# Nanobody design review: an MbcA/ParS/Xre antitoxin

The target was an MbcA/ParS/Xre antitoxin family protein from Pseudomonadaceae.

Target sequence: MLLALLWDKAWPSQGKPKWISTRRVRALAKAVNQSAIEIFGNQKETERWLKAPNKALGGNSPASLCKTEDGAIQVRRVLHAVKW

Starting nanobody, numbered sequentially along the chain: QVQLQESGGGLVQAGGSLRLSCAASGNTSGIVIMGWYRQAPGKERELVASINLRGSTIYADSVKGRFTISRDNAKNTVYLQMNSLKPEDTAVYYCAAIDLRYSTGTGRDAGAYNYWGQGTQVTVSS

Here is the predicted structure of the unmutated complex.
Amino acid sequence: MLLALLWDKAWPSQGKPKWISTRRVRALAKAVNQSAIEIFGNQKETERWLKAPNKALGGNSPASLCKTEDGAIQVRRVLHAVKW
Amino acid sequence: QVQLQESGGGLVQAGGSLRLSCAASGNTSGIVIMGWYRQAPGKERELVASINLRGSTIYADSVKGRFTISRDNAKNTVYLQMNSLKPEDTAVYYCAAIDLRYSTGTGRDAGAYNYWGQGTQVTVSS
């Protein structure tokens, strides 16, 4: 929350610089990968799920969705729903 | 595709026990949650128990302390141990599974389950 406030003040009314968006997307993708490993139990099964087209995600693979901030958030929510 | 096969249903006296089994076969690599639903005549289908790949469980309040769900991931099989059975447990019990390749729902939402068994009758007599 505090970082989000400082972020807004640093770039008021302008879009974020591309490198900051890329850094956030990479962080979200890393969190997605970690969360998927917790569910599937190993990296091999995790990568198989991440790379496969997924009808619940509109035919997109989770990996392709993790190339944008909104897509990575969507994938994280899918994983969180089955993580108890 | 994935097929689910239930077994272990039958007739039992109140206070008795039954163990249900459900074996998943086919392309099971995306299955992350398996569970049991039941439907009594004239009633809506309801969650009984579900279990994820890590062994965490969800139970309906009406069965807590009496029923135990477990799974054998090597066999893609889930079990429901049903103890202290009551006449109100009489229902058709359905095995169900969530495939994360096709679903974004949770173990509590019947709409999230992609595969359903044909059901096995459990009858608890007085």

All structures and binding effects described here were computed, not measured.

## CDR2 and CDR3 at the target's Trp84 and Lys55

Trial 1 combined Asn52→Ser and Ile58→Asn in CDR2 with Tyr102→Leu in CDR3. With these included, the binder was predicted to underperform the baseline, which was the starting design. Binder Asn52 had hydrogen-bonded to the backbone of target Val82 and, like Ile58, rested against target Trp84, while Tyr102 had lain along target Lys55. The variant could not be placed reliably on the target, and no single replacement could be blamed.

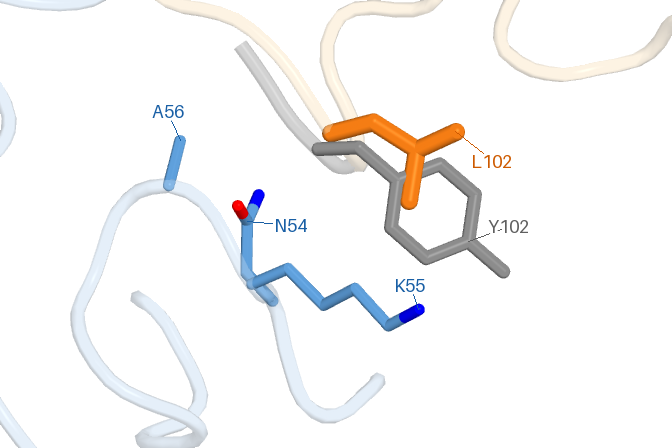
Tyr102→Leu near target Asn54, Lys55 and Ala56, with the old side chain gray, the new one orange and target residues blue. Each close-up shows one of several predicted models, with close polar atoms joined by dashes; only those that persist from model to model count as bonds in the text.

Trial 2 made Asn52→Ser alone. Its predicted affinity was lower than the baseline's, and again no dependable binding geometry emerged. Serine can form hydrogen bonds, but it is shorter than asparagine and may have been unable to reach the target's Val82 backbone while also covering Trp84.

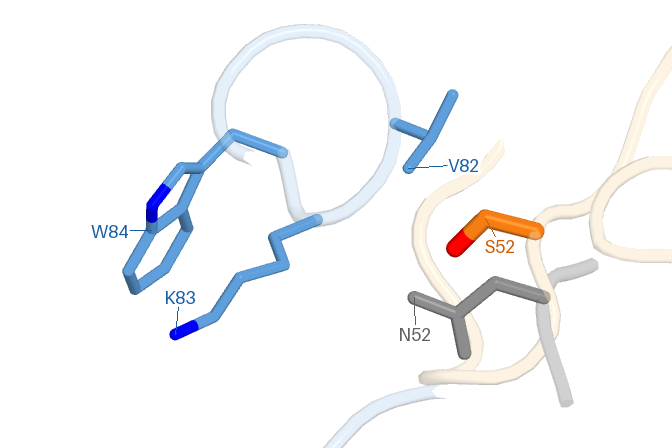
Asn52→Ser beside target Val82, Lys83 and Trp84.

Trial 3 tested Tyr102→Val in CDR3. Following this replacement, the binder was expected to hold the target about as tightly as the baseline did. Where tyrosine had leaned on target Lys55, valine only grazed Asn54, Lys55 and Ala56. Elsewhere, binder Leu53 gained contact with target Phe40, and binder Arg54 with target Ile39. Either the ring contributed little or these gains offset its loss. The baseline stayed unchanged.

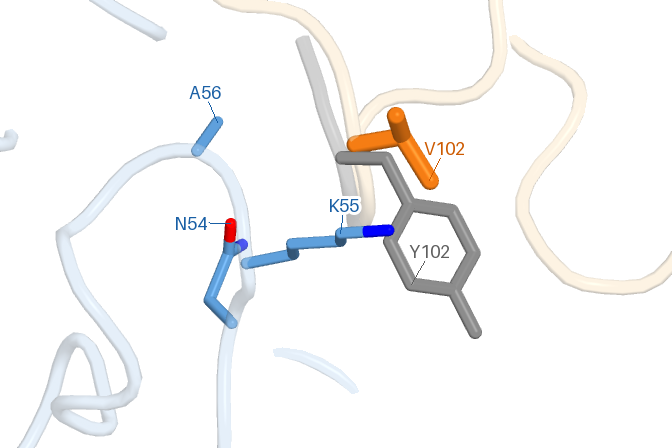
Tyr102→Val beside target Asn54, Lys55 and Ala56.

## The hydrophobic patch and its borders

Trial 4 introduced Leu100→Phe in CDR3. Carrying it, the modelled complex appeared less stable than the baseline. Binder Leu100 had nestled among target Phe40, Trp49, Val78 and Val82, with its backbone hydrogen-bonded to target Trp49 and Asn54. With phenylalanine, the binder's placement became uncertain. The patch probably could not accommodate a larger, rigid ring, however hydrophobic.

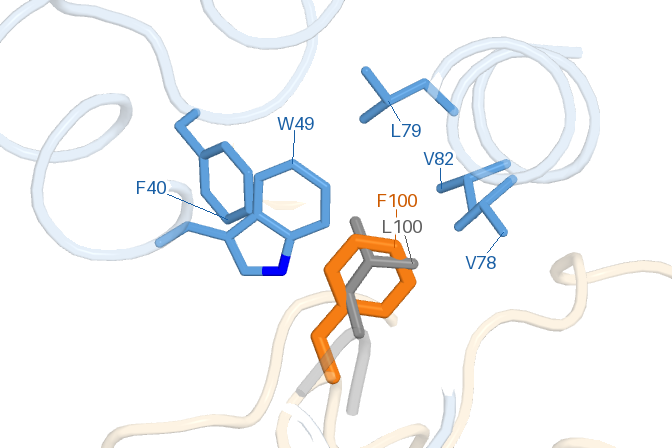
Leu100→Phe among target Phe40, Trp49, Val78, Leu79 and Val82.

Trial 5 made Ile58→Tyr in CDR2. This variant was predicted to bind worse than the baseline and was not kept. Isoleucine had supplied a compact nonpolar surface against target Trp84. Tyrosine can stack with tryptophan, but no trustworthy arrangement was found, so crowding was only a possible explanation.

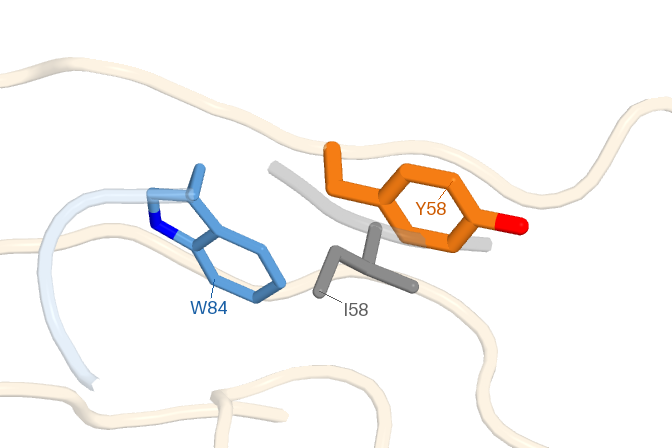
Ile58→Tyr next to target Trp84.

Trial 6 joined Asn52→Ser in CDR2 to Arg101→Gly and Thr106→Ser in CDR3. With this set, the binder was expected to fall short of the baseline. The backbone of binder Arg101 had hydrogen-bonded to target Asn54 and the Lys55 backbone, and Thr106 had touched target Ala81. The new contacts could not be read with confidence. Glycine may have loosened the loop, but Asn52→Ser had already been unfavorable alone, so the other replacements could not be judged.

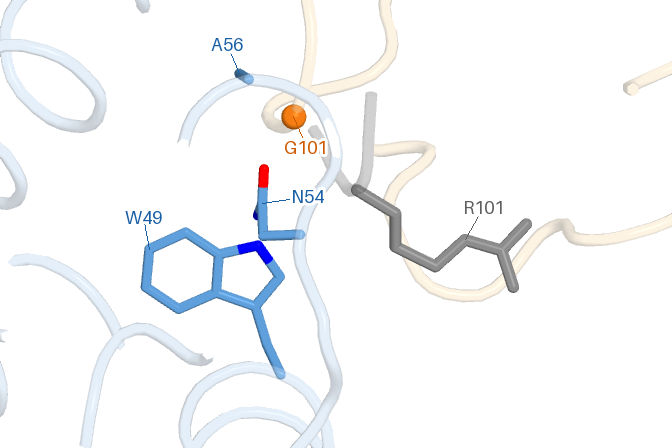
Arg101→Gly near target Trp49, Asn54 and Ala56.

Trial 7 combined Asn52→Arg and Arg54→Asn in CDR2 with Thr104→Glu in CDR3. Computed affinity was lower than the baseline's, which therefore stood. Binder Arg54 had touched target Glu38 and hydrogen-bonded to its backbone, and Thr104 had sat against target Ala56 and Val78. The variant had no well-defined position on the target. Replacing the small amide at 52, shortening residue 54 and putting a charge against nonpolar side chains were all plausible costs, but none was isolated.

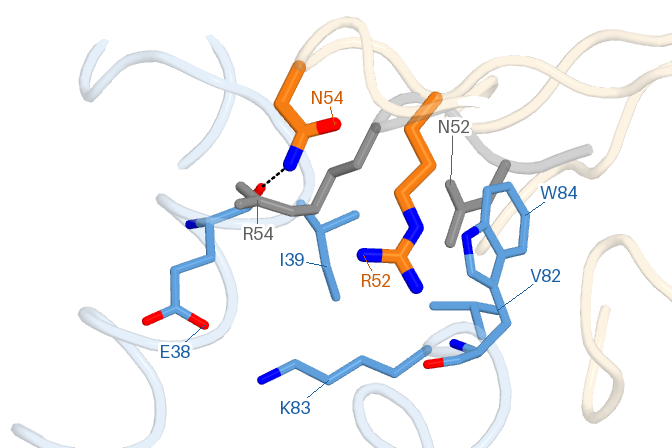
Asn52→Arg and Arg54→Asn near target Glu38, Ile39, Val82, Lys83 and Trp84.

## Around the target's Arg48, Lys55 and Ile39

Trial 8 brought together Ser29→His in CDR1 with Arg101→Asn and Tyr102→Leu in CDR3. Following these replacements, the binder was predicted to bind more tightly, and it became the baseline. Binder Ser29 had only brushed target Phe40, whereas histidine reached target Arg48. Asn101 kept the backbone pairing with target Lys55 but lost the bond to target Asn54. Leu102 lay against Lys55 as tyrosine had, and binder Leu53 gained contact with target Phe40. The added CDR1 surface may have helped, as may the removal of a positive charge near Lys55, but the credit belonged to the set.

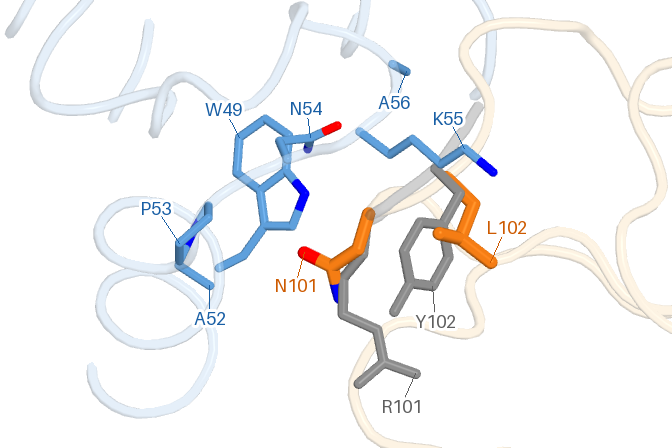
Arg101→Asn and Tyr102→Leu beside target Trp49, Asn54, Lys55 and Ala56.

Trial 9 made Leu53→Ala in CDR2. Carrying it, the modelled complex appeared more stable than the baseline, and the replacement was carried forward. Leucine had touched target Ile39 and Phe40, while alanine touched only Ile39. A lost contact did not explain the gain, though a smaller side chain may have let the loop settle with less strain.

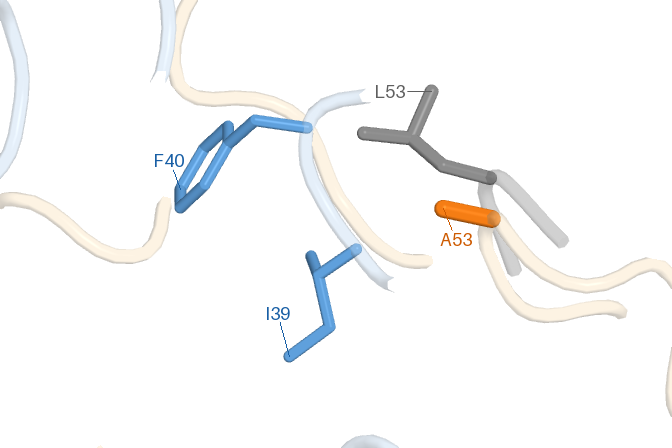
Leu53→Ala beside target Ile39 and Phe40.

## Beside the target's Val82 and Trp84

Trial 10 tested Ser50→Phe at the start of CDR2. The variant was predicted to bind far worse than the baseline and was dropped. Serine had made only glancing contact with target Trp84, and with phenylalanine no credible binding arrangement was obtained. The ring may have intruded on space needed by the tryptophan or the binder residues around it.

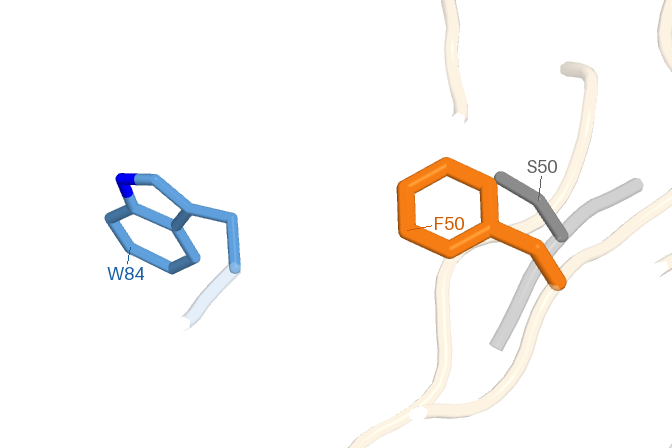
Ser50→Phe next to target Trp84.

Trial 11 introduced Ile98→Tyr in CDR3. With it included, the binder was expected to outbind the baseline, and it took over that role. Isoleucine had made no lasting contact with the target, but the longer tyrosine reached target Val82. The backbone of binder Thr106 also gained a hydrogen bond to target Trp84. The ring probably filled unused space beside the hydrophobic patch and may have helped position the rest of CDR3.

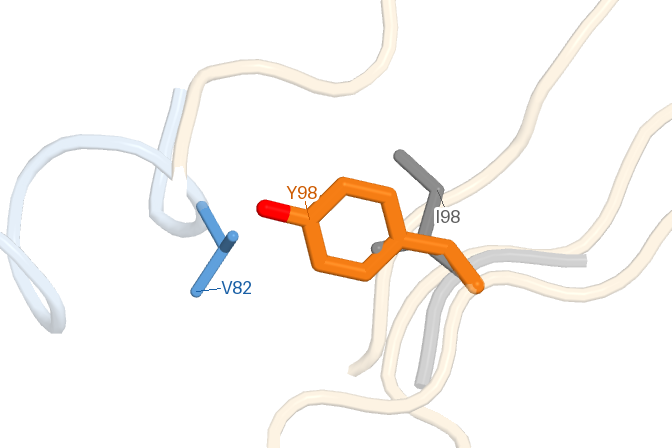
Ile98→Tyr next to target Val82.

Trial 12 made Leu100→Val in CDR3. Its predicted affinity was far lower than the baseline's. Valine still touched target Phe40 and Trp49, but lost leucine's contacts with Val78 and Val82 and its backbone hydrogen bonds to Trp49 and Asn54. The binder shifted, and a hydrogen bond that the baseline made between CDR1 Asn27 and target Arg48 disappeared. Together with the phenylalanine trial, this suggested a site that needed leucine's particular length and shape.

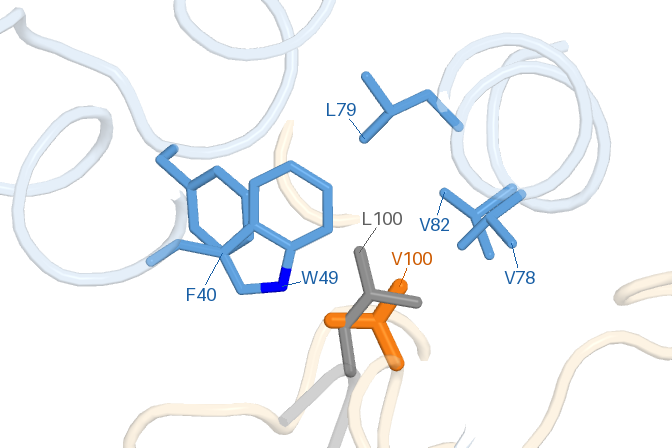
Leu100→Val among target Phe40, Trp49, Val78, Leu79 and Val82.

Trial 13 tested Asn52→Leu in CDR2. Following this replacement, the binder was expected to bind far less tightly than the baseline. Leucine still lay against target Trp84 but could not hydrogen-bond to the Val82 backbone. Binder Arg54 picked up contacts with target Glu38 and Gly41, while binder Asn27, Val32 and Ala53 lost theirs with target Arg48, Val82 and Ile39, respectively. Since serine had also fared poorly, the position seemed to need both asparagine's polarity and its reach.

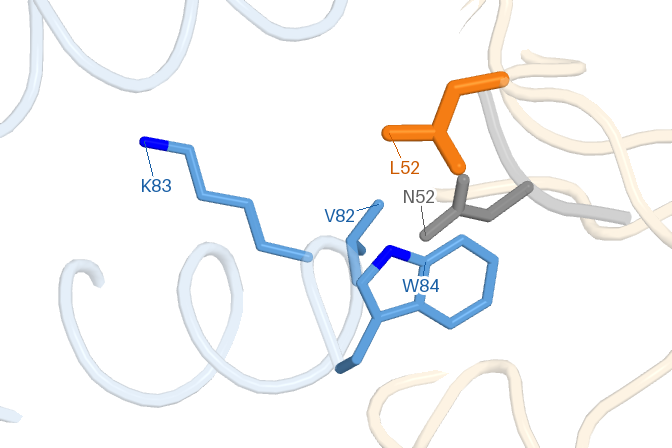
Asn52→Leu beside target Val82, Lys83 and Trp84.

## The loops around the rim

Trial 14 made Arg54→Gly in CDR2. Carrying it, the modelled complex appeared far less stable than the baseline. By this stage binder Arg54 lay against target Lys83, despite their like charges, and glycine had no persistent contact. Binder Ser50 gained contact with target Trp84, but Ala53 left target Ile39, and the hydrogen bonds from binder Asn27 to Arg48 and from Thr106 to Trp84 were lost. Any relief of repulsion was apparently outweighed by lost packing or by glycine's flexibility.

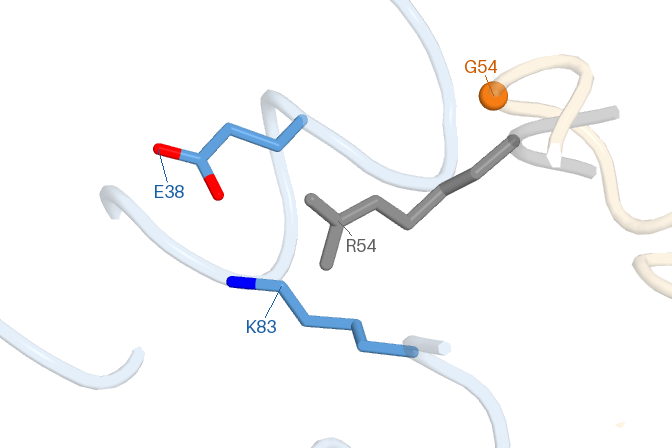
Arg54→Gly near target Glu38 and Lys83.

Trial 15 combined His29→Gln in CDR1 with Ile51→Tyr and Asn52→Ile in CDR2. The variant was predicted to bind far worse than the baseline. In that baseline, binder His29 rested against target Glu45, Arg48 and Trp49 and hydrogen-bonded to the Glu45 backbone. Ile51 skimmed target Trp84, and Asn52 held its usual contacts. None of the new residues engaged the target consistently. The binder moved, separating its Asn27, Arg54 and Ser56 from target Arg48, Lys83 and Trp84, respectively. Losing the amide at 52 was a likely contributor, but the effects could not be separated.

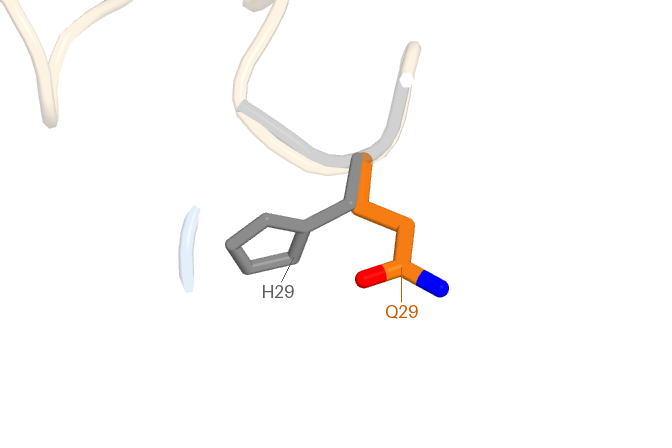
His29→Gln, with the old binder overlaid on the new pose and no target residue close enough to be drawn.

Trial 16 made Thr106→Ser alone in CDR3. With it included, the binder was expected to fall far short of the baseline and was not kept. Threonine's backbone had hydrogen-bonded to target Trp84, whereas serine made no steady contact, and the bond between binder Asn27 and target Arg48 was also lost. Serine has the same backbone, so the effect was presumably indirect: threonine's branched side chain may have held the loop in shape.

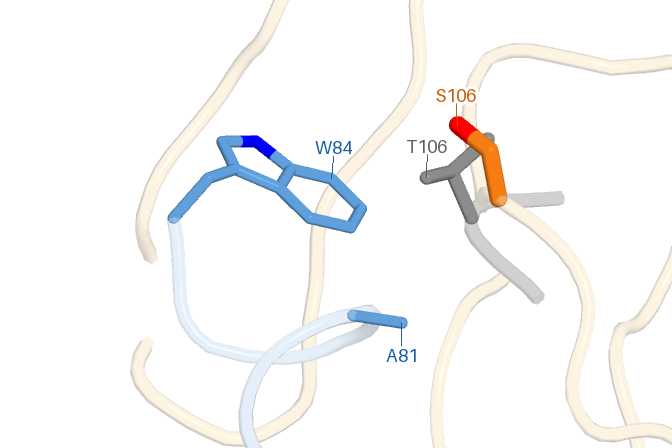
Thr106→Ser near target Ala81 and Trp84.

## The assembled interface

The best design was that of trial 11, carrying Ser29→His, Leu53→Ala, Ile98→Tyr, Arg101→Asn and Tyr102→Leu. It was predicted to bind far better than the starting nanobody, with a confidently modelled interface.

Final sequence: QVQLQESGGGLVQAGGSLRLSCAASGNTHGIVIMGWYRQAPGKERELVASINARGSTIYADSVKGRFTISRDNAKNTVYLQMNSLKPEDTAVYYCAAYDLNLSTGTGRDAGAYNYWGQGTQVTVSS

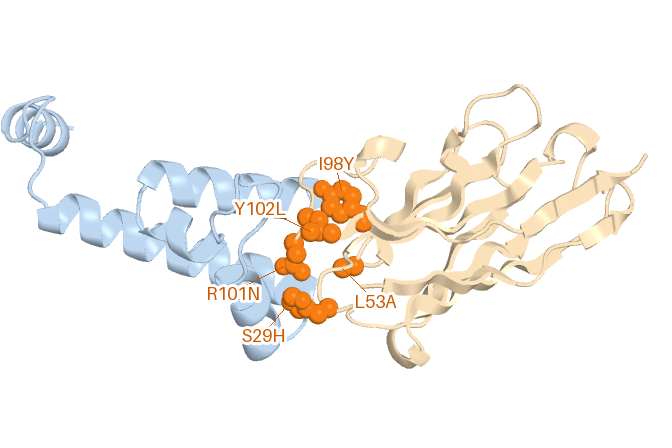
The whole final complex, with the target pale blue, the binder pale orange and side chains that differ from the start as orange spheres.

## What this target wants

The predictions favored a close fit to the target's Phe40, Trp49, Val78 and Val82 patch, with leucine at binder position 100, tyrosine at 98 and Val32 alongside. At the target's Val82 and Trp84, they favored asparagine at binder position 52 for its hydrogen bond and threonine at 106, probably for loop shape. Binder Ile33, Ser56 and Ile58 completed the surroundings of Trp84.

At the rim, the models preferred alanine to leucine at binder position 53 and arginine to glycine at 54. Binder Asn27 and His29 engaged the target's Arg48 region, and Asn101 paired with the Lys55 backbone, although His29 and Asn101 were supported only as part of a set. Position 102 appeared tolerant.

The predictions argued against aromatic rings at binder positions 50, 58 and 100, shorter side chains at 52, 54, 100 and 106, and a nonpolar residue at 52. Added bulk was favored where it appeared to fill empty space, as at 98, while even conservative replacements at 52, 100 and 106 were predicted to weaken binding.